The binder, a nanobody, covered a patch of UDP-2,4-diacetamido-2,4,6-trideoxy-beta-L-altropyranose hydrolase from Arcobacteraceae, whose sequence here may represent a single domain. The patch centred on a largely hydrophobic loop with exposed backbone, flanked by helices and strands bearing polar and charged side chains. All structures and binding outcomes below were predicted by computation, and none was measured in an assay.

Target sequence: MKKILFRCDSSSTIGLGHVKRCLVLAKRLEEQNKDLHIAFSTLDLKGNINQEILKNGFVIYFLKDTNVNFLNDILKKQGIDFLIIDSYDIDDVFEKNIK

Starting nanobody: QVQLQESGGGLVQAGGSLRLSCTVSGRIRSVLVIGWFRQAAGKGREFVAAMDWFSGTTYHTDSVKGRFTISKDSAKNTMYLQMNSLKPEDTAVYYCAHSRIAYDGDFGIDLWNWGQGTQVTVSS

A model of the two together, with the target as the first chain:
């Protein structure tokens, strides 16, 4: 079973697009492969749509801040196979094969 | 969405053992953390033990560490609490619960979804 982590944020400042795009991709991956476990890692920011993640049946590892060590801890401890990043600093979705 | 069914409670003498079961059904992929809470008469619910469903990492409150073991059978979608060296102070209703959210050191307690509970009574 493959484990996929989406790293994306939403807020009144950042907007909602990153999370919405990640949700579209997550649903599509799940439709195409039933042996996936899909989680999101997000900040809990004002005006977010994190409830949309939960309503779609996905799970959330909340981050305290953007310290890369928190994300790296999740990747290692939870045995994440693929990391997908969608942020305002990148024009396109970024994928990384962790192993 | 996710249904929890506890079993295995009962009456046991001090020093004895008991194994609680929690069978999970419905949207299993919506379970991130699953665990046990307990409530003694006249008290609030307290955390006993939990596990991250995917990684298998386990957590126990200090008062049960070394006596209680949490585990799962993934083929049966069932979580267990093995309770050894039981004391009268362990008498409580034990609740299976799950959450779709995790924080560092906090399992998002306000978002737990609870089973109906099973009574454990330890006599002296």
């Amino acid at each position: 079973m493959k484990k996929i982590l989406f790293r994306c944020d939403s807020s009144s400042t950042i907007g909602l697009g990153h999370v919405k795009r990640c949700l579209v991709l997550a649903k599509r991956l799940e439709e195409q492969n039933k042996d996936l476990h899909i989680a999101f890692s997000t900040l809990d920011l004002k005006g977010n749509i994190n409830q949309e993640i939960l309503k779609n049946g996905f799970v959330i590892y909340f981050l305290k801040d953007t310290n890369v060590n928190f994300l790296n801890d999740i990747l290692k401890k939870q045995g994440i196979d693929f990391l997908i990043i969608d942020s305002y600093d990148i024009d396109d979705v970024f994928e990384k094969n962790i192993k | 969405q996710v249904q929890l069914q506890e079993s295995g409670g009962g009456l046991v003498q001090a020093g004895g053992s008991l194994r609680l079961s929690c069978t999970v059904s419905g949207r299993i992929r919506s379970v991130l953390v699953i665990g046990w809470f307990r409530q003694a008469a006249g008290k609030g619910r307290e955390f006993v033990a939990a596990m991250d469903w995917f990684s298998g990492t386990t957590y126990h409150t200090d008062s049960v560490k070394g006596r209680f073991t949490i585990s799962k059978d993934s083929a049966k979608n069932t979580m267990y609490l093995q309770m050894n060296s039981l004391k009268p102070e362990d008498t409580a209703v034990y609740y299976c619960a799950h959450s779709r959210i995790a924080y560092d050191g906090d399992f998002g307690i306000d978002l737990w979804n609870w089973g109906q509970g099973t009574q454990v009574t330890v006599s002296s």

Residues are numbered sequentially along each chain, without an antibody numbering scheme. At the start, the binder's CDR3 lay along the target's loop, pairing backbone to backbone with I60 and F62. CDR1 reached target residues E30, G57, V59 and Y61, while CDR2 met K3, H37, Y61 and Q78. Each step changed the working design, meaning the best nanobody so far, and was compared with it.

## Step 1: F54Q + R100K

F54Q + R100K gave a poorer predicted binder. In CDR2, F54 had rested against target H37 and hydrogen-bonded through its backbone to K3. In CDR3, R100 had lain against target L54 and V59 and bonded to the backbone of L54 and I60. The variant could not be placed reliably on the target, so its contacts were unknown and neither change could be blamed alone. Both were dropped.

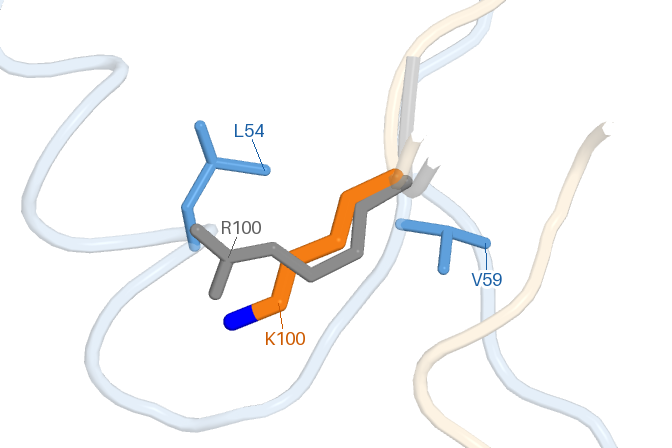
R100K beside target L54 and V59, with the old side chain in gray, the new one in orange and target residues in blue. Each close-up shows one of several predicted models, with close polar atoms joined by dashes; only those that persist from model to model count as bonds in the text.

## Step 2: R100Q

With R100Q, the nanobody became a far better predicted binder. Q100 kept the arginine's contacts with target L54, V59 and I60 and added a hydrogen bond to the backbone of F58. A shorter, neutral amide that can both donate and accept hydrogen bonds probably suited this exposed backbone better. Elsewhere, binder R27, R29 and F54 gained contact with target G57, F58 and A39, respectively. R100Q entered the working design.

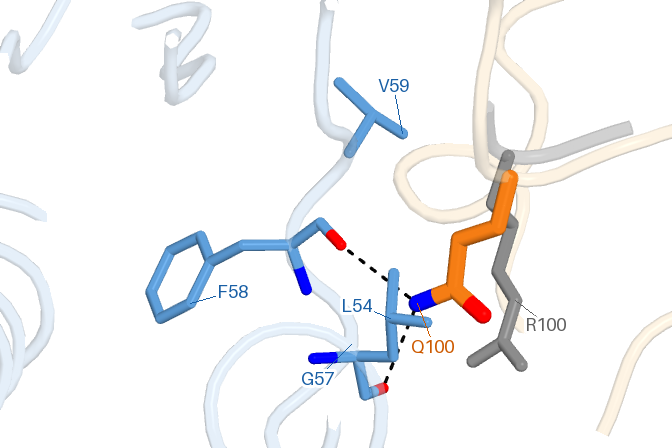
R100Q with target L54, G57, F58 and V59.

## Step 3: D104E

D104E, in CDR3, made neither a better nor a poorer predicted binder. The aspartate had only grazed target K64 and K77, and the longer glutamate merely brushed F70, forming no salt bridge. Binder Y103 lost its hydrogen bond to target D44 at no evident cost. D104 stayed.

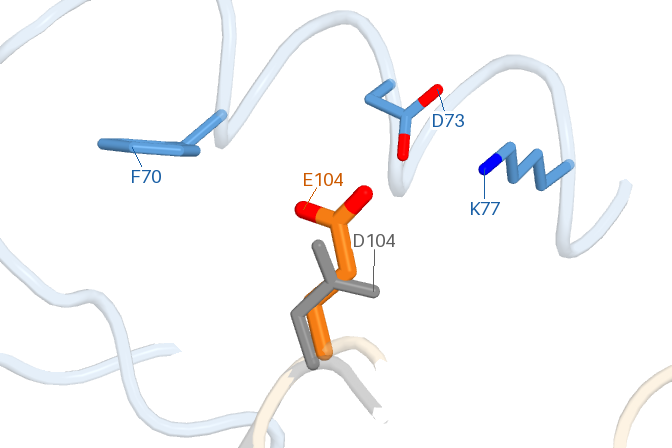
D104E with target F70, D73 and K77.

## Step 4: T57N + A102R

The pair T57N + A102R produced a better predicted binder. In CDR2, T57 had scarcely reached target K77, whereas N57 hydrogen-bonded to its backbone. In CDR3, R102 preserved the backbone pairing with target I60 and F62 and laid its long side chain against Y61. Binder D52 switched its hydrogen bond from target Y61 to Q78, and binder F54 lost contact with A39 and I80. Either change, or both, could have supplied the gain, and they were carried forward together.

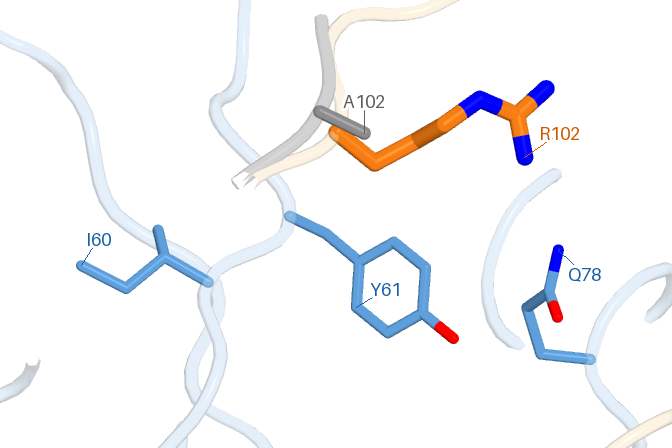
A102R with target I60, Y61 and Q78.

## Step 5: G108D

After G108D, the nanobody was about as good a predicted binder as before. Neither glycine nor aspartate at this CDR3 position made lasting contact with the target, so the new charge apparently had nothing to engage. The change was not kept.

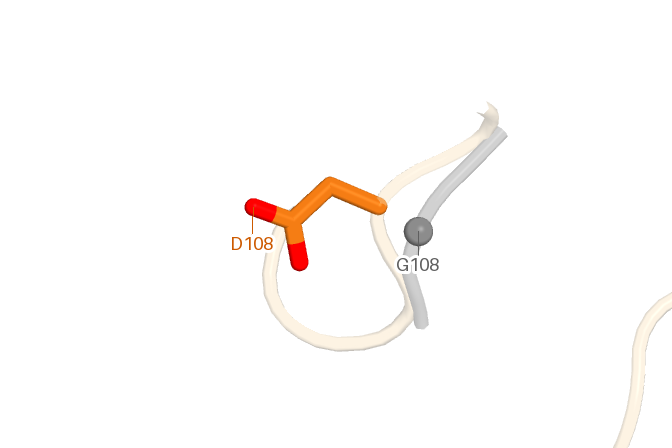
G108D, with no target residue near enough to be drawn.

## Step 6: D104E

D104E, now tried alongside N57 and R102, again yielded a comparable predicted binder. In this working design D104 had no persistent target contact, while E104 reached far enough to rest against target F70. An acidic side chain beside an aromatic ring probably offered little, and the aspartate remained.

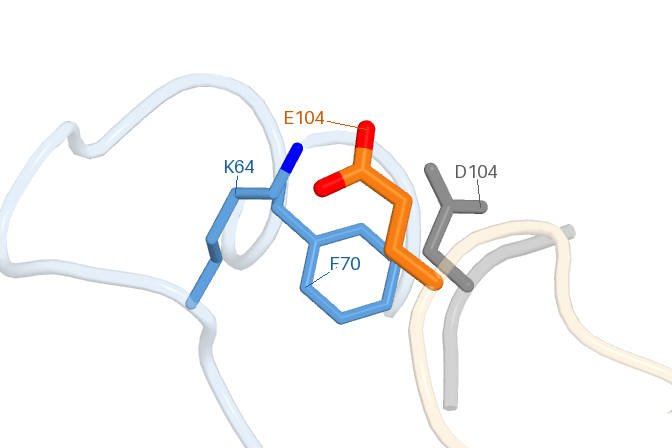
D104E with target K64 and F70.

## Step 7: Y103R

Y103R left the nanobody an equally good predicted binder. Like the tyrosine, the arginine at this CDR3 position lay against target F62, and it also formed a salt bridge with D44. That bridge may have done no more than repay the cost of drawing charged groups away from water. Y103 was retained.

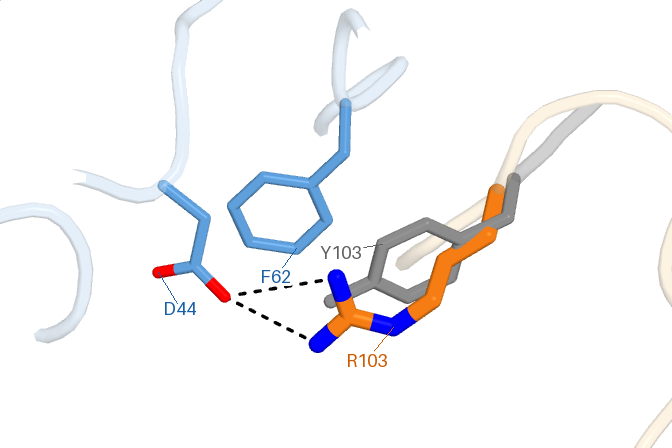
Y103R with target D44 and F62.

## Step 8: L32A

A better predicted binder came from L32A. In CDR1, the leucine had pressed against target V59 and Y61, while the alanine touched only V59. Binder Q100 also lost contact with V59, but there were gains along a target helix: binder D52 settled against Q78, S55 hydrogen-bonded to the backbone of K77, and D104 formed a salt bridge with K77. Removing bulk may have let the binder sit closer to that helix. L32A joined the working design.

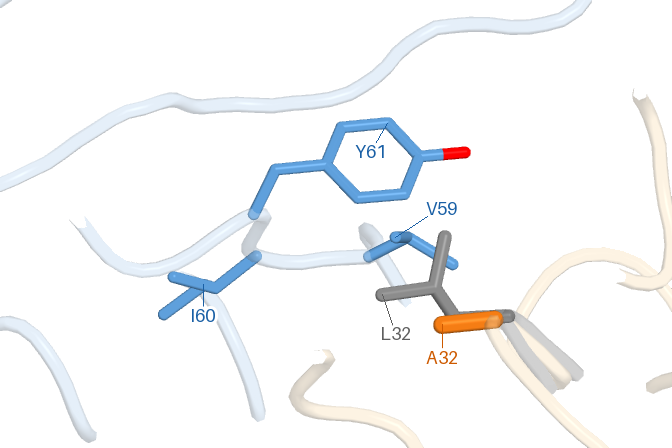
L32A with target V59, I60 and Y61.

## Step 9: V31I

The V31I variant was much the same as a predicted binder. Both side chains at this CDR1 position only skimmed target V59, so the extra carbon seemed to bury no useful surface. V31 stayed.

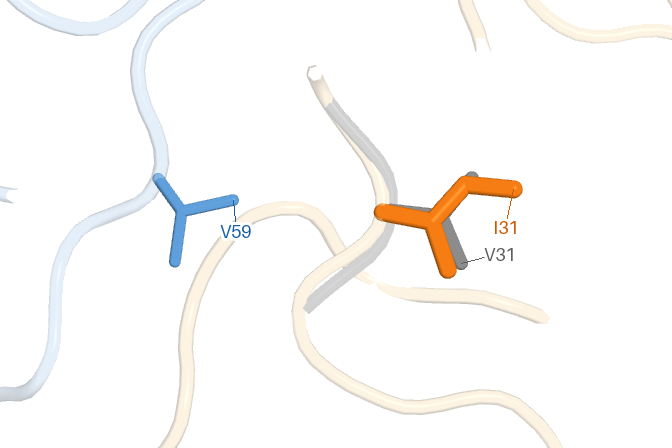
V31I with target V59.

## Step 10: N57Y

N57Y resulted in a similarly good predicted binder. The asparagine's hydrogen bond to the backbone of target K77 gave way to a tyrosine ring lying against that residue, and binder Y103 regained its bond to target D44. The gains may have offset the loss, suggesting that the asparagine's bond was replaceable. The working design kept N57.

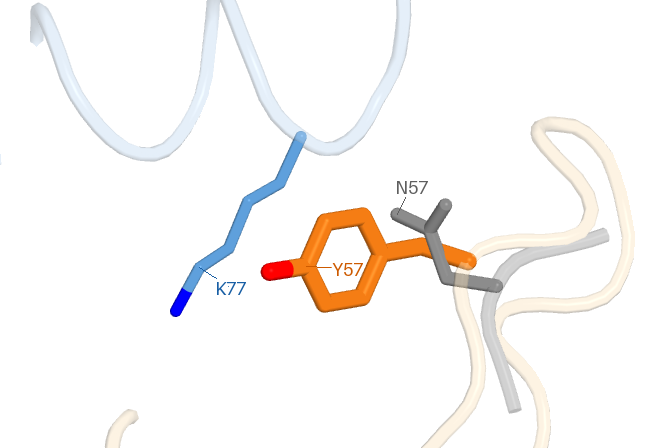
N57Y with target K77.

## Step 11: D52P

D52P made the nanobody a far poorer predicted binder. In CDR2, D52 had sat against target Q78 and hydrogen-bonded to it, and with proline no dependable binding arrangement emerged. Proline cannot make that side-chain bond and also constrains the backbone, so the lost contact, a distorted loop or both could have been responsible. The change was discarded.

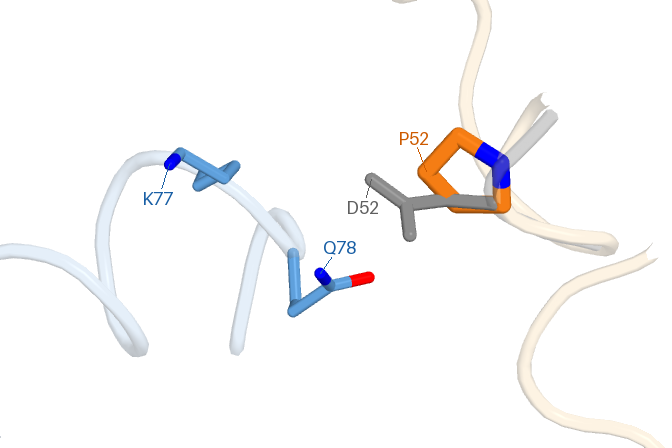
D52P, laid onto the earlier design's pose, with target K77 and Q78.

## Step 12: Y103N

With Y103N, the design was no better or poorer a predicted binder. The tyrosine had rested on target F62, which the smaller asparagine hardly reached. Together with the arginine result, this suggested that little depended on the side chain at binder position 103. Tyrosine remained.

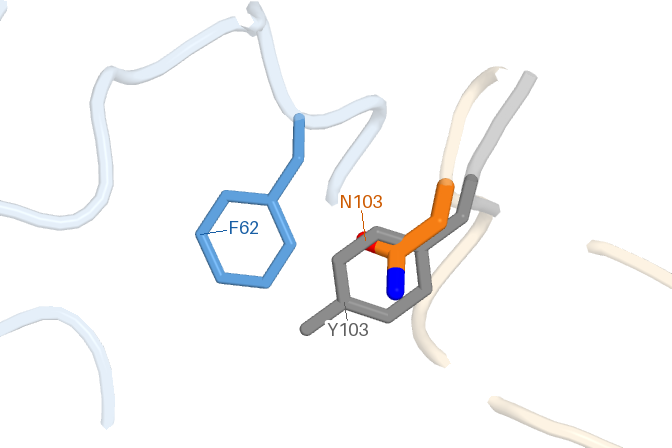
Y103N with target F62.

## Step 13: S30T

S30T gave an essentially equivalent predicted binder. In CDR1, the serine had hydrogen-bonded to the backbone of target G57, whereas the threonine simply leaned against it. Binder R27 lost its contacts with target K55 and G57, and binder R29 no longer lay against E30. The contacts did not explain why these losses cost so little. S30 was kept.

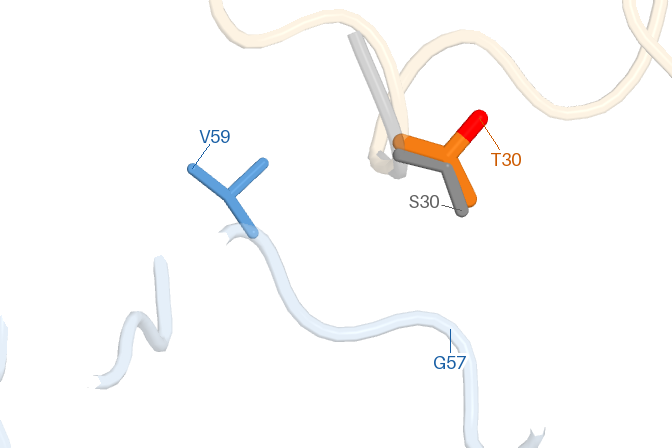
S30T with target G57 and V59.

## Step 14: F54N + G105D

Combining F54N + G105D left the nanobody about level as a predicted binder. N54 stayed against target H37, as the phenylalanine had, and added a hydrogen bond to it and a backbone bond to K3. CDR3 position 105 stayed clear of the target with either residue. An aromatic ring at binder position 54 therefore seemed dispensable, although neither change was tested alone. Neither was adopted.

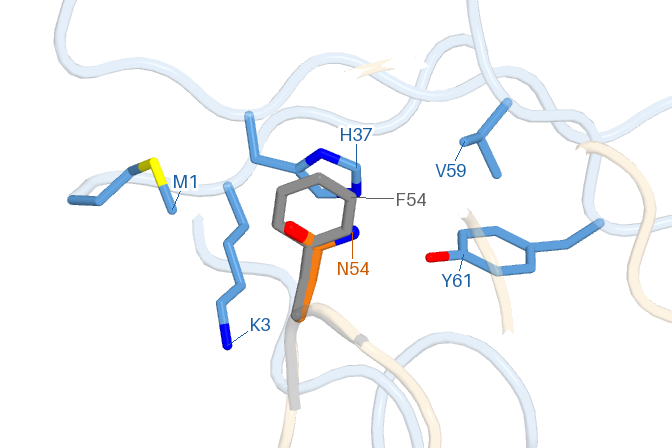
F54N with target M1, K3, H37, V59 and Y61.

## Step 15: I101Y

The nanobody carrying I101Y was a predicted binder on a par with the working design. In CDR3, I101 had nestled against target L54 and F62, and the tyrosine extended that contact to I60. Binder S30 moved against target G57, and Y103 again bonded to D44. The isoleucine probably already covered the useful part of this hydrophobic patch, and it stayed.

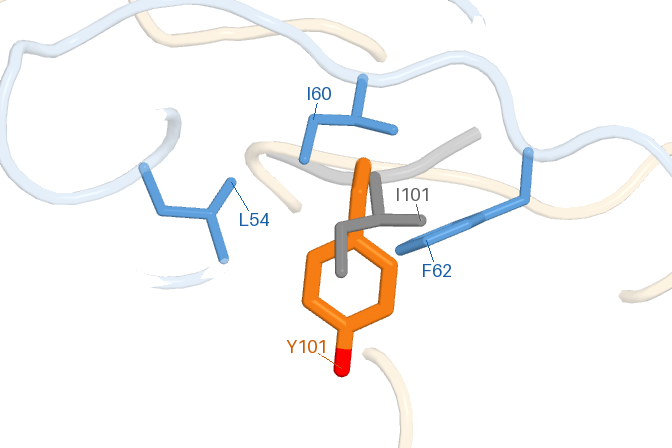
I101Y with target L54, I60 and F62.

## Step 16: Q100M

Q100M led to a poorer predicted binder. Methionine kept the backbone pairing with target I60 and lay against L54 and G57, but the glutamine's hydrogen bonds to the backbone of L54 and F58 disappeared, along with its close fit against F58. Binder R27 also lost its bond to the backbone of target K55. Since the side chains are similar in size, the missing amide was the likely cause. Q100 was retained.

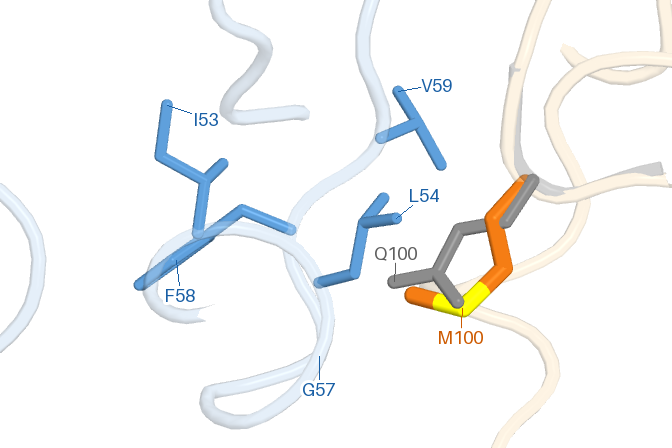
Q100M with target I53, L54, G57, F58 and V59.

## Step 17: D52T

A far poorer predicted binder resulted from D52T. The aspartate had touched and hydrogen-bonded to target Q78, but the threonine variant could not be positioned with any certainty. Threonine can form hydrogen bonds, yet it is branched, uncharged and has less reach. Given the similar result with proline, the aspartate's shape and carboxylate probably mattered, either for meeting Q78 or for holding CDR2 in shape. D52 stayed.

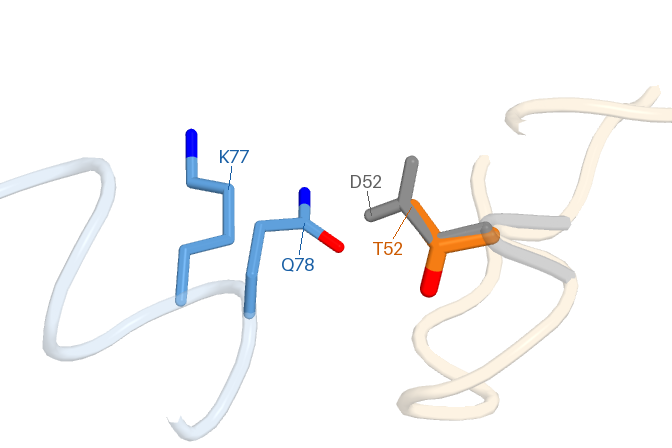
D52T, laid onto the earlier design's pose, with target K77 and Q78.

## The final design

The best design was the one from step 8, carrying L32A + T57N + R100Q + A102R. It was a far better predicted binder than the starting nanobody, and its interface was modelled with confidence.

Final nanobody: QVQLQESGGGLVQAGGSLRLSCTVSGRIRSVAVIGWFRQAAGKGREFVAAMDWFSGNTYHTDSVKGRFTISKDSAKNTMYLQMNSLKPEDTAVYYCAHSQIRYDGDFGIDLWNWGQGTQVTVSS

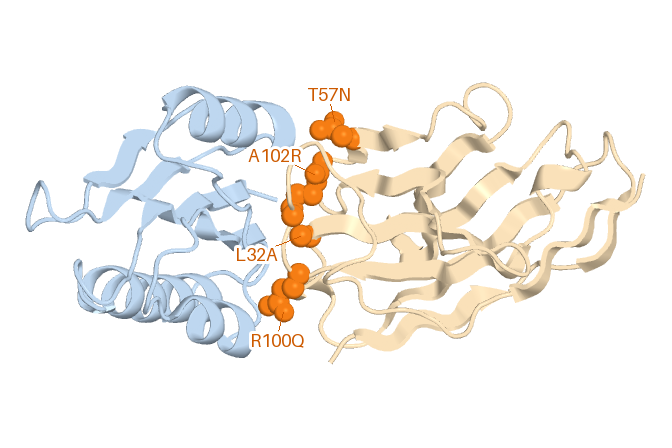
The whole final complex, with the target in pale blue, the binder in pale orange and the side chains that differ from the start as orange spheres.

## What the predictions favored

The predictions favored a CDR3 that paired with the backbone of target I60 and F62, with a neutral amide at binder position 100 bonding to the backbone of L54 and F58. Glutamine there outperformed both arginine and methionine. At binder position 101, either isoleucine or tyrosine covered target L54 and F62. Binder R102 against target Y61 and N57 beside target K77 were favored as a pair, though tyrosine served equally at 57.

On the helix bearing target K77 and Q78, the predictions favored aspartate at binder position 52, accompanied by contacts from S55 and D104. In CDR1, they preferred small alanine to leucine at position 32, next to target V59, while binder R29 held a salt bridge to target E30 that was never tested directly.

The changes to avoid were proline or threonine at binder position 52, methionine at 100, and the combination F54Q + R100K. The substitutions tried at binder positions 30, 31, 103, 104 and 108 made little predicted difference, even when they added a salt bridge or a new contact.